Interviewer: The target is a winged helix-turn-helix transcriptional regulator from Micromonosporaceae: MSNVIKSVVNIIKLRWSVDILRALAKEPLRYTDLQLVITVSTGRTVYNRSFTEALRRLEDGRLIEHHIGPEGTAFYGLTQVGAELISLLDGLERWGARHPALC

The starting binder is a nanobody: EVQLVESGGGLVQPGGSLRLSCAASGFTISTYGMAWFRQAPGKEREFVAESKSPDNTKYGASVVGRFTMSRDDSKNTVYLQMNSLRAEDTAVYYCAAIRYRRGYGVTKYWGQGTLVTVSS

In silico complex, binder last:
Amino acid sequence: MSNVIKSVVNIIKLRWSVDILRALAKEPLRYTDLQLVITVSTGRTVYNRSFTEALRRLEDGRLIEHHIGPEGTAFYGLTQVGAELISLLDGLERWGARHPALC
Amino acid sequence: EVQLVESGGGLVQPGGSLRLSCAASGFTISTYGMAWFRQAPGKEREFVAESKSPDNTKYGASVVGRFTMSRDDSKNTVYLQMNSLRAEDTAVYYCAAIRYRRGYGVTKYWGQGTLVTVSS
């Protein structure tokens, strides 16, 4: 039980991990498109090394996966577990917004 | 034919101002997120600004407070007002149009770029 929380924290604390999950919650995206939409949504430059490491860790954690999409193109998408996790994180953000003293 | 054509680049001294324009043809910008990016030689492309609508605009940290992006959907054109220019703003500036596709991926269009040089 505590091992699950520690495992999740170790994955989502990586730079871009939550941003990747949020972007893929909208729809499946290729590497370059995922990088682009995260850049636009955050206003921050997404450098390849940290981005690739975050993708690898999320995939190793089975929160995201590859799918073969139209014309044989590979897309990243959320797994069912990944989709459930981002829903929980959204709930945590709503809770935090109701409790601004928590900083 | 879909085109984005940037204009307004040039040579300017530090502290100066420039206004860039990006005219779209072959599609209407009203349903697109419109963005500015820049790329200096040998560097990765950097986000500058995005306008999803006239009152929904975001800026990159390096330009916030100095640059103002606007869009005029009736003229199918976006603008970038660049004030207090610095040497590190020297780059080719690109206009982009970005829209999610239903079910997968994004539609994206890029302009050819306009060069801005900030030098004393």

With each chain numbered sequentially, how does it sit?

Designer: The nanobody's framework residues F37, F47 and W110, with CDR2's E50 and CDR3's I98, cover a helical target patch around L36 and V40. CDR3 also reaches target K26, E27 and L29, and its K108 forms a salt bridge with target D33. All structures and binding effects here are computed predictions, not experimental measurements.

Interviewer: Take Y59N/Y104R. Binder Y59 grazes target G43, while Y104 hydrogen-bonds through its backbone to target E27 and rests against P70 and F75. Is predicted affinity enhanced?

Designer: No, greatly diminished, with no reliable pose. Losing either ring could be responsible.

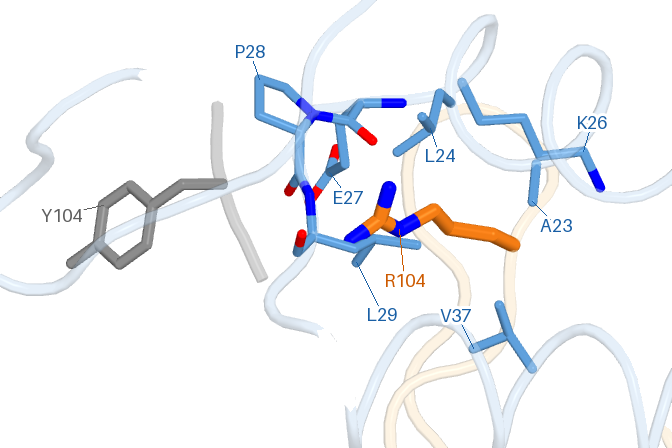
Y104R overlaid on the earlier pose near target K26, E27 and P28, with the old side chain gray, the new one orange and target residues blue. Only one of the repeated predictions is pictured each time, with dashes for its possible hydrogen bonds; the text counts only contacts that most of the models share.

Interviewer: In K58Y/G103R/V106W, binder K58 starts out hydrogen-bonded to target S41's backbone, G103 skims E27 and P28, and V106 lies against D33. How does this design look?

Designer: Poor. Predicted binding deteriorates sharply, and the placement is uncertain. Tryptophan may crowd the helix, but the mutations can't be separated.

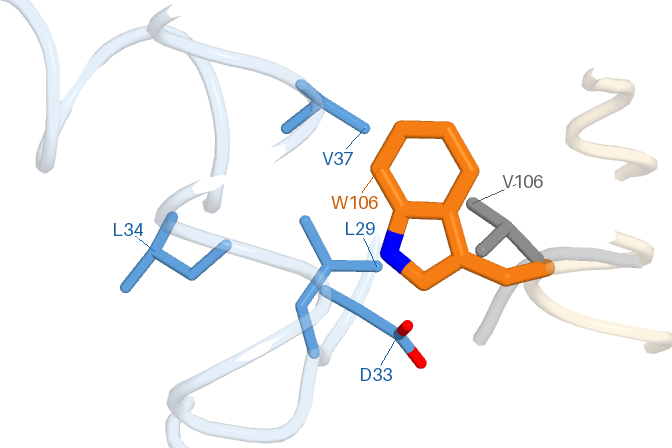
V106W overlaid on the earlier pose beside target L29, D33, L34 and V37.

Interviewer: Y59G/Y100W/G103I changes two light contacts plus binder Y100, which nestles against target K26, E27, L29 and V37. Any binding penalty?

Designer: Yes, a large predicted one. Without a trustworthy pose, the cause stays open, though adding one glycine and removing another could alter both loops' shapes.

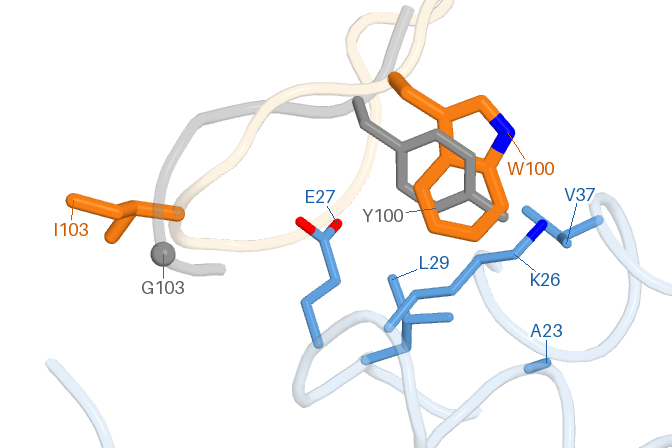
Y100W and G103I with target A23, K26, E27, L29 and V37.

Interviewer: G103N/G105Y replaces two CDR3 glycines, with G105 making a backbone-to-backbone hydrogen bond to target P28. Does that improve or worsen binding?

Designer: It worsens predicted binding severely, leaving no dependable pose. The loop may need glycine's flexibility here.

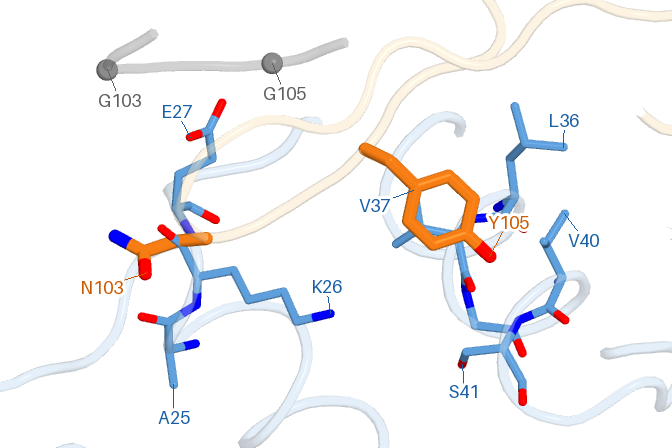
G103N and G105Y overlaid on the earlier pose near target K26, E27, V37 and V40.

Interviewer: Y100L/G103R replaces the ring against target K26, E27, L29 and V37, and the glycine skimming E27 and P28. Does it hurt or help?

Designer: It helps in the prediction and becomes the working design. Binder L100 only brushes target V37, but R103's backbone hydrogen-bonds to E27. Binder G105 loses its bond to P28, while framework F37 gains target T39 and E44 bonds to target N48's backbone. That suggests a broader resettling, attributable to neither mutation alone.

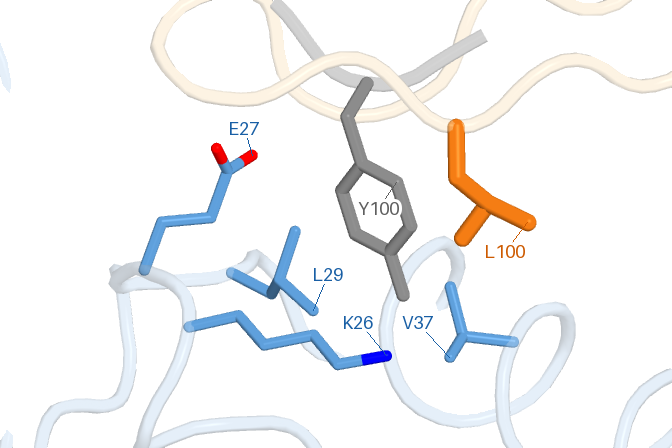
Y100L with target K26, E27, L29 and V37.

Interviewer: Now K58Y/R101K/K108Y. Binder K58 bonds to the backbone of target V40 and S41, R101 grazes E27, and K108 pairs with D33 while touching L36. Is affinity enhanced over the working design?

Designer: No, it's predicted to fall steeply, with no convincing pose. Tyrosine can't form the salt bridge, which may contribute.

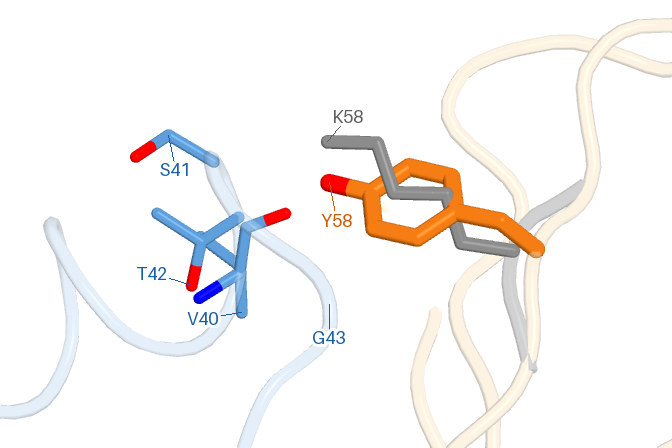
K58Y overlaid on the earlier pose beside target V40, S41, T42 and G43.

Interviewer: For E50Y/L100W/R102K, binder E50 sits against target V40, L100 brushes V37, and R102 skims E27. How does it look?

Designer: Promising. Predicted binding improves, so all three carry forward. Binder W100 spreads across target K26, E27, L29 and V37, Y50 stays on V40, and K102 remains peripheral. Binder K58 trades its backbone bonds for packing against S41. Tryptophan's broad face plausibly covers nonpolar surface that leucine misses, although it isn't isolated here.

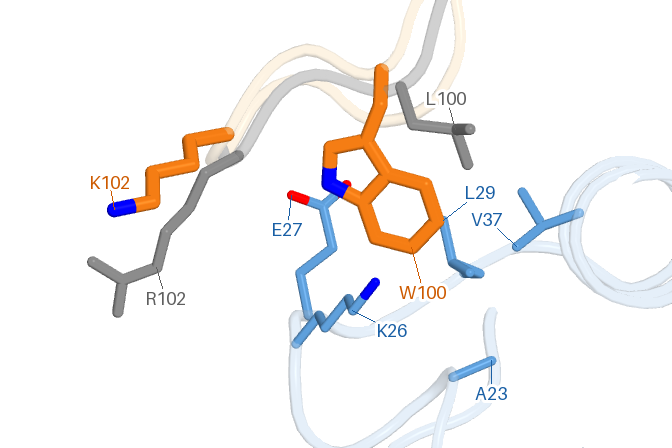
L100W and R102K with target A23, K26, E27, L29 and V37.

Interviewer: Y104F removes a hydroxyl from a binder residue that now hardly reaches target E27. Any penalty?

Designer: None; it's a predicted bonus, and this becomes the working design. F104 remains just as marginal, but binder K102 gains contact with target K26, and V106 with V37. The benefit may come indirectly, through how CDR3 settles.

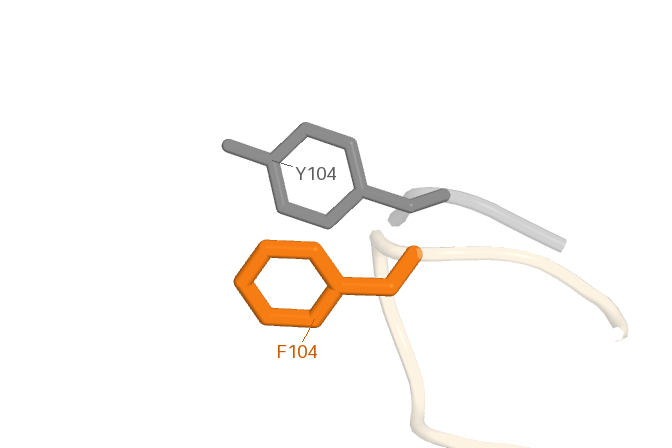
Y104F, with no target residue near enough to be drawn.

Interviewer: Y59F/I98Y alters the tyrosine grazing target G43 and the isoleucine against L36. Does binding improve or worsen?

Designer: It worsens greatly in the model, and no reliable pose emerges. A ring at 98 may be too bulky beside the helix, though Y59F could contribute.

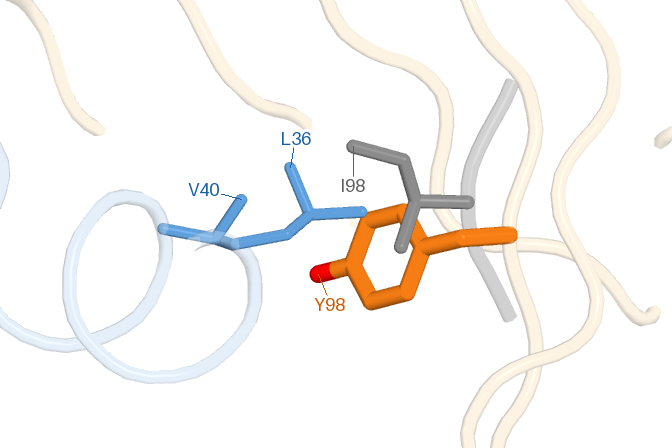
I98Y with target L36 and V40.

Interviewer: Consider W100L/K108L. Binder W100 covers target A23, K26, E27, L29 and V37 and hydrogen-bonds to E27, while K108 pairs with D33. Does it hurt or help?

Designer: It hurts predicted binding badly. Binder L100 retains only a glancing touch on V37, and L108 meets L36 without the salt bridge. Either loss could matter.

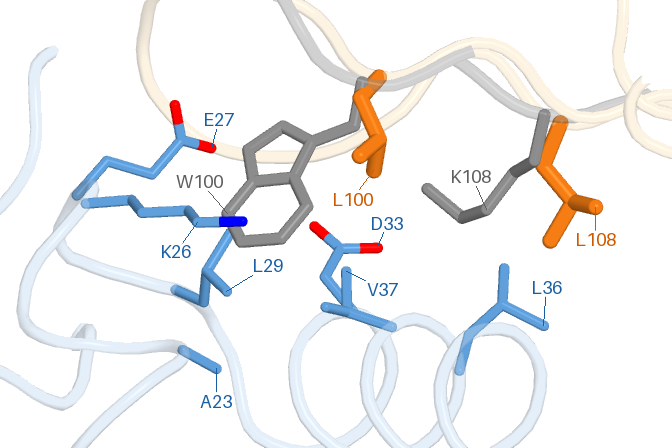
W100L and K108L with target K26, E27, L29, D33, L36 and V37.

Interviewer: G105R puts a positive side chain where the binder lightly touches target E27. Is affinity enhanced?

Designer: No, predicted affinity is diminished. The arginine forms no salt bridge, and binder W100 leaves target A23 and K26 while gaining V40. Replacing glycine probably shifts the loop.

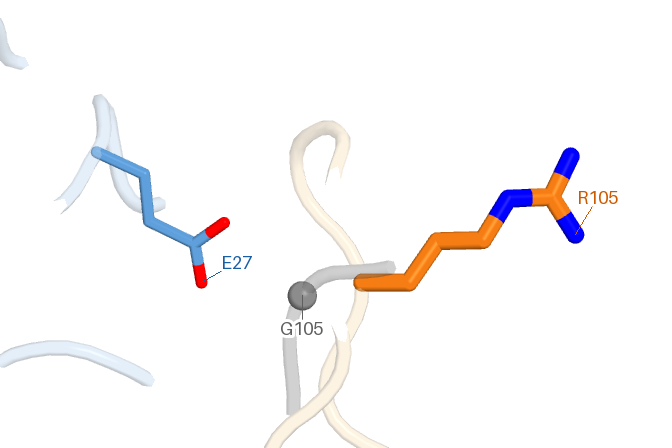
G105R beside target E27.

Interviewer: Y50E/K102R/R103G restores three starting residues. Binder Y50 touches target V40, K102 touches K26, and R103's backbone bonds to E27. How does it look?

Designer: Unremarkable, with predicted binding about unchanged, so the working design stays. Binder E50 loosens against V40, R102 adds a bond to K26's backbone, and G103 keeps the E27 bond, which needs no side chain. These positions seem tolerant, unless their effects cancel.

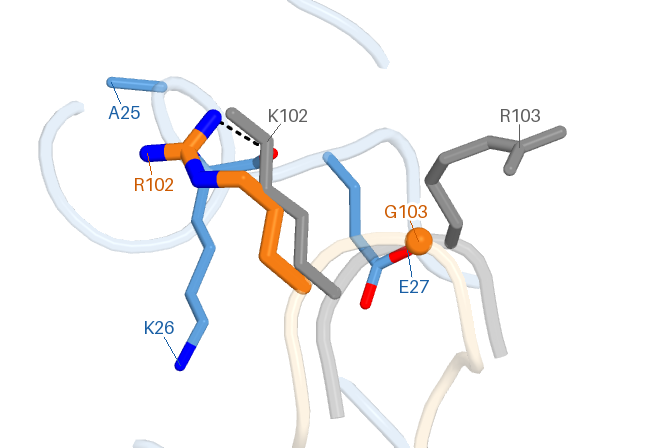
K102R and R103G with target A25, K26 and E27.

Interviewer: Y50I/Y59N removes CDR2's rings at target V40 and near G43. Any penalty?

Designer: Yes, a predicted penalty. Both contacts persist, but binder F47 loses V40, and K58 loses packing on S41 and T42 while bonding to S41's backbone. Similar shifts accompany the neutral Y50E/K102R/R103G, so the contacts don't explain this well.

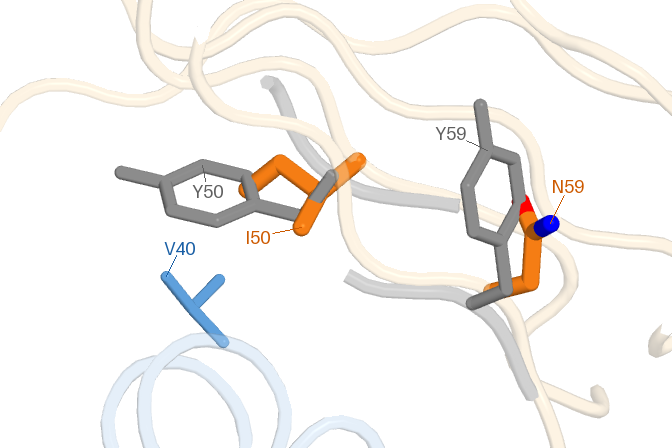
Y50I and Y59N with target V40.

Interviewer: K108L alone replaces the binder lysine that pairs with target D33 and leans on L36. Does that improve or worsen binding?

Designer: It worsens predicted binding greatly. Leucine keeps the L36 contact but loses the salt bridge, suggesting that charge matters here. This mutation alone could account for the drop with W100L/K108L.

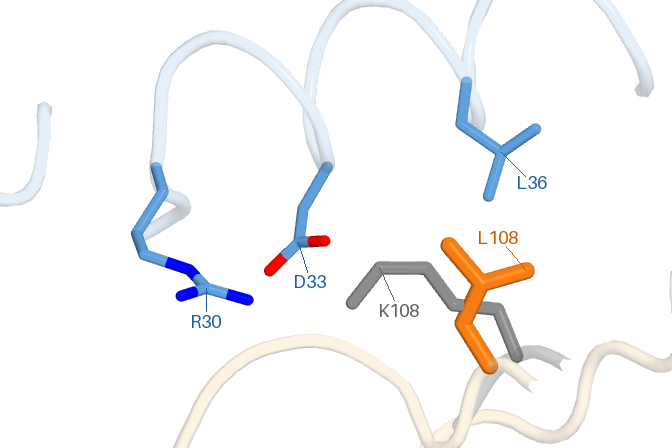
K108L with target R30, D33 and L36.

Interviewer: Y59L/K108I changes that same lysine and the tyrosine near target G43. Does it hurt or help?

Designer: It hurts heavily in the prediction. Binder L59 still grazes G43, and I108 touches L36 but leaves D33 without its partner. That fits a need for charge, though Y59L may contribute.

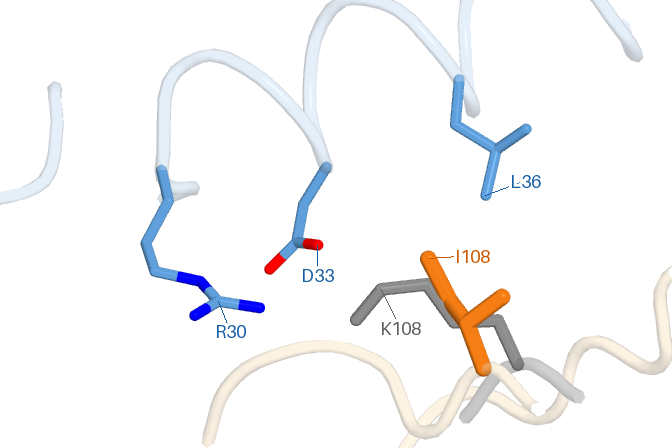
K108I with target R30, D33 and L36.

Interviewer: Y59H/I98V swaps the ring near target G43 and shortens the side chain against L36. Is affinity enhanced?

Designer: No, it's predicted to be comparable, so neither mutation is kept. Binder H59 still grazes G43, and valine still reaches L36, apparently preserving enough hydrophobic contact.

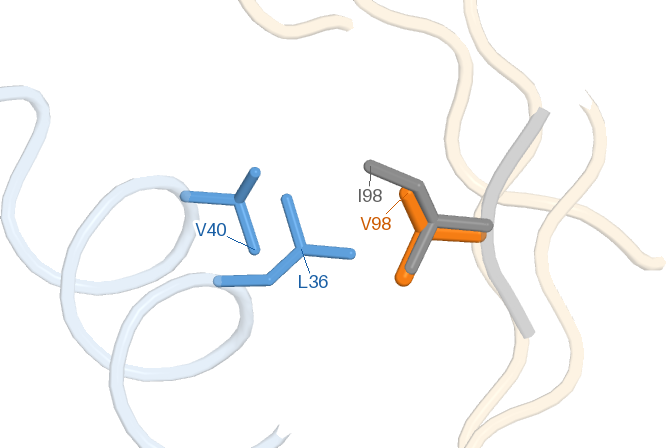
I98V with target L36 and V40.

Interviewer: Which design is best overall?

Designer: The one carrying E50Y/Y100W/R102K/G103R/Y104F, which has a confidently modelled interface and is predicted to bind far better than the start: EVQLVESGGGLVQPGGSLRLSCAASGFTISTYGMAWFRQAPGKEREFVAYSKSPDNTKYGASVVGRFTMSRDDSKNTVYLQMNSLRAEDTAVYYCAAIRWRKRFGVTKYWGQGTLVTVSS

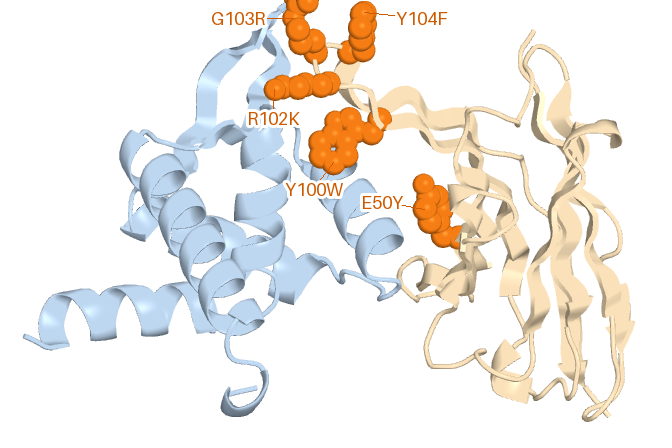
The final complex, with the target pale blue, the binder pale orange and mutated side chains as orange spheres.

Interviewer: What does this target want from a binder?

Designer: The predictions favor nonpolar cover for target L36, T39 and V40, supplied by binder F37, F47, W110 and a compact aliphatic residue at 98. They favor lysine at 108, opposite target D33, and, within the final loop, tryptophan at 100 across target A23, K26, E27, L29 and V37. Phenylalanine beats tyrosine at 104, and glycine suits 105. Positions 50, 102 and 103 look more forgiving.

Above all, they argue against trading K108's charge for hydrophobic bulk. Larger rings at 58, 98 and 106 also look risky, though those appear only alongside other mutations.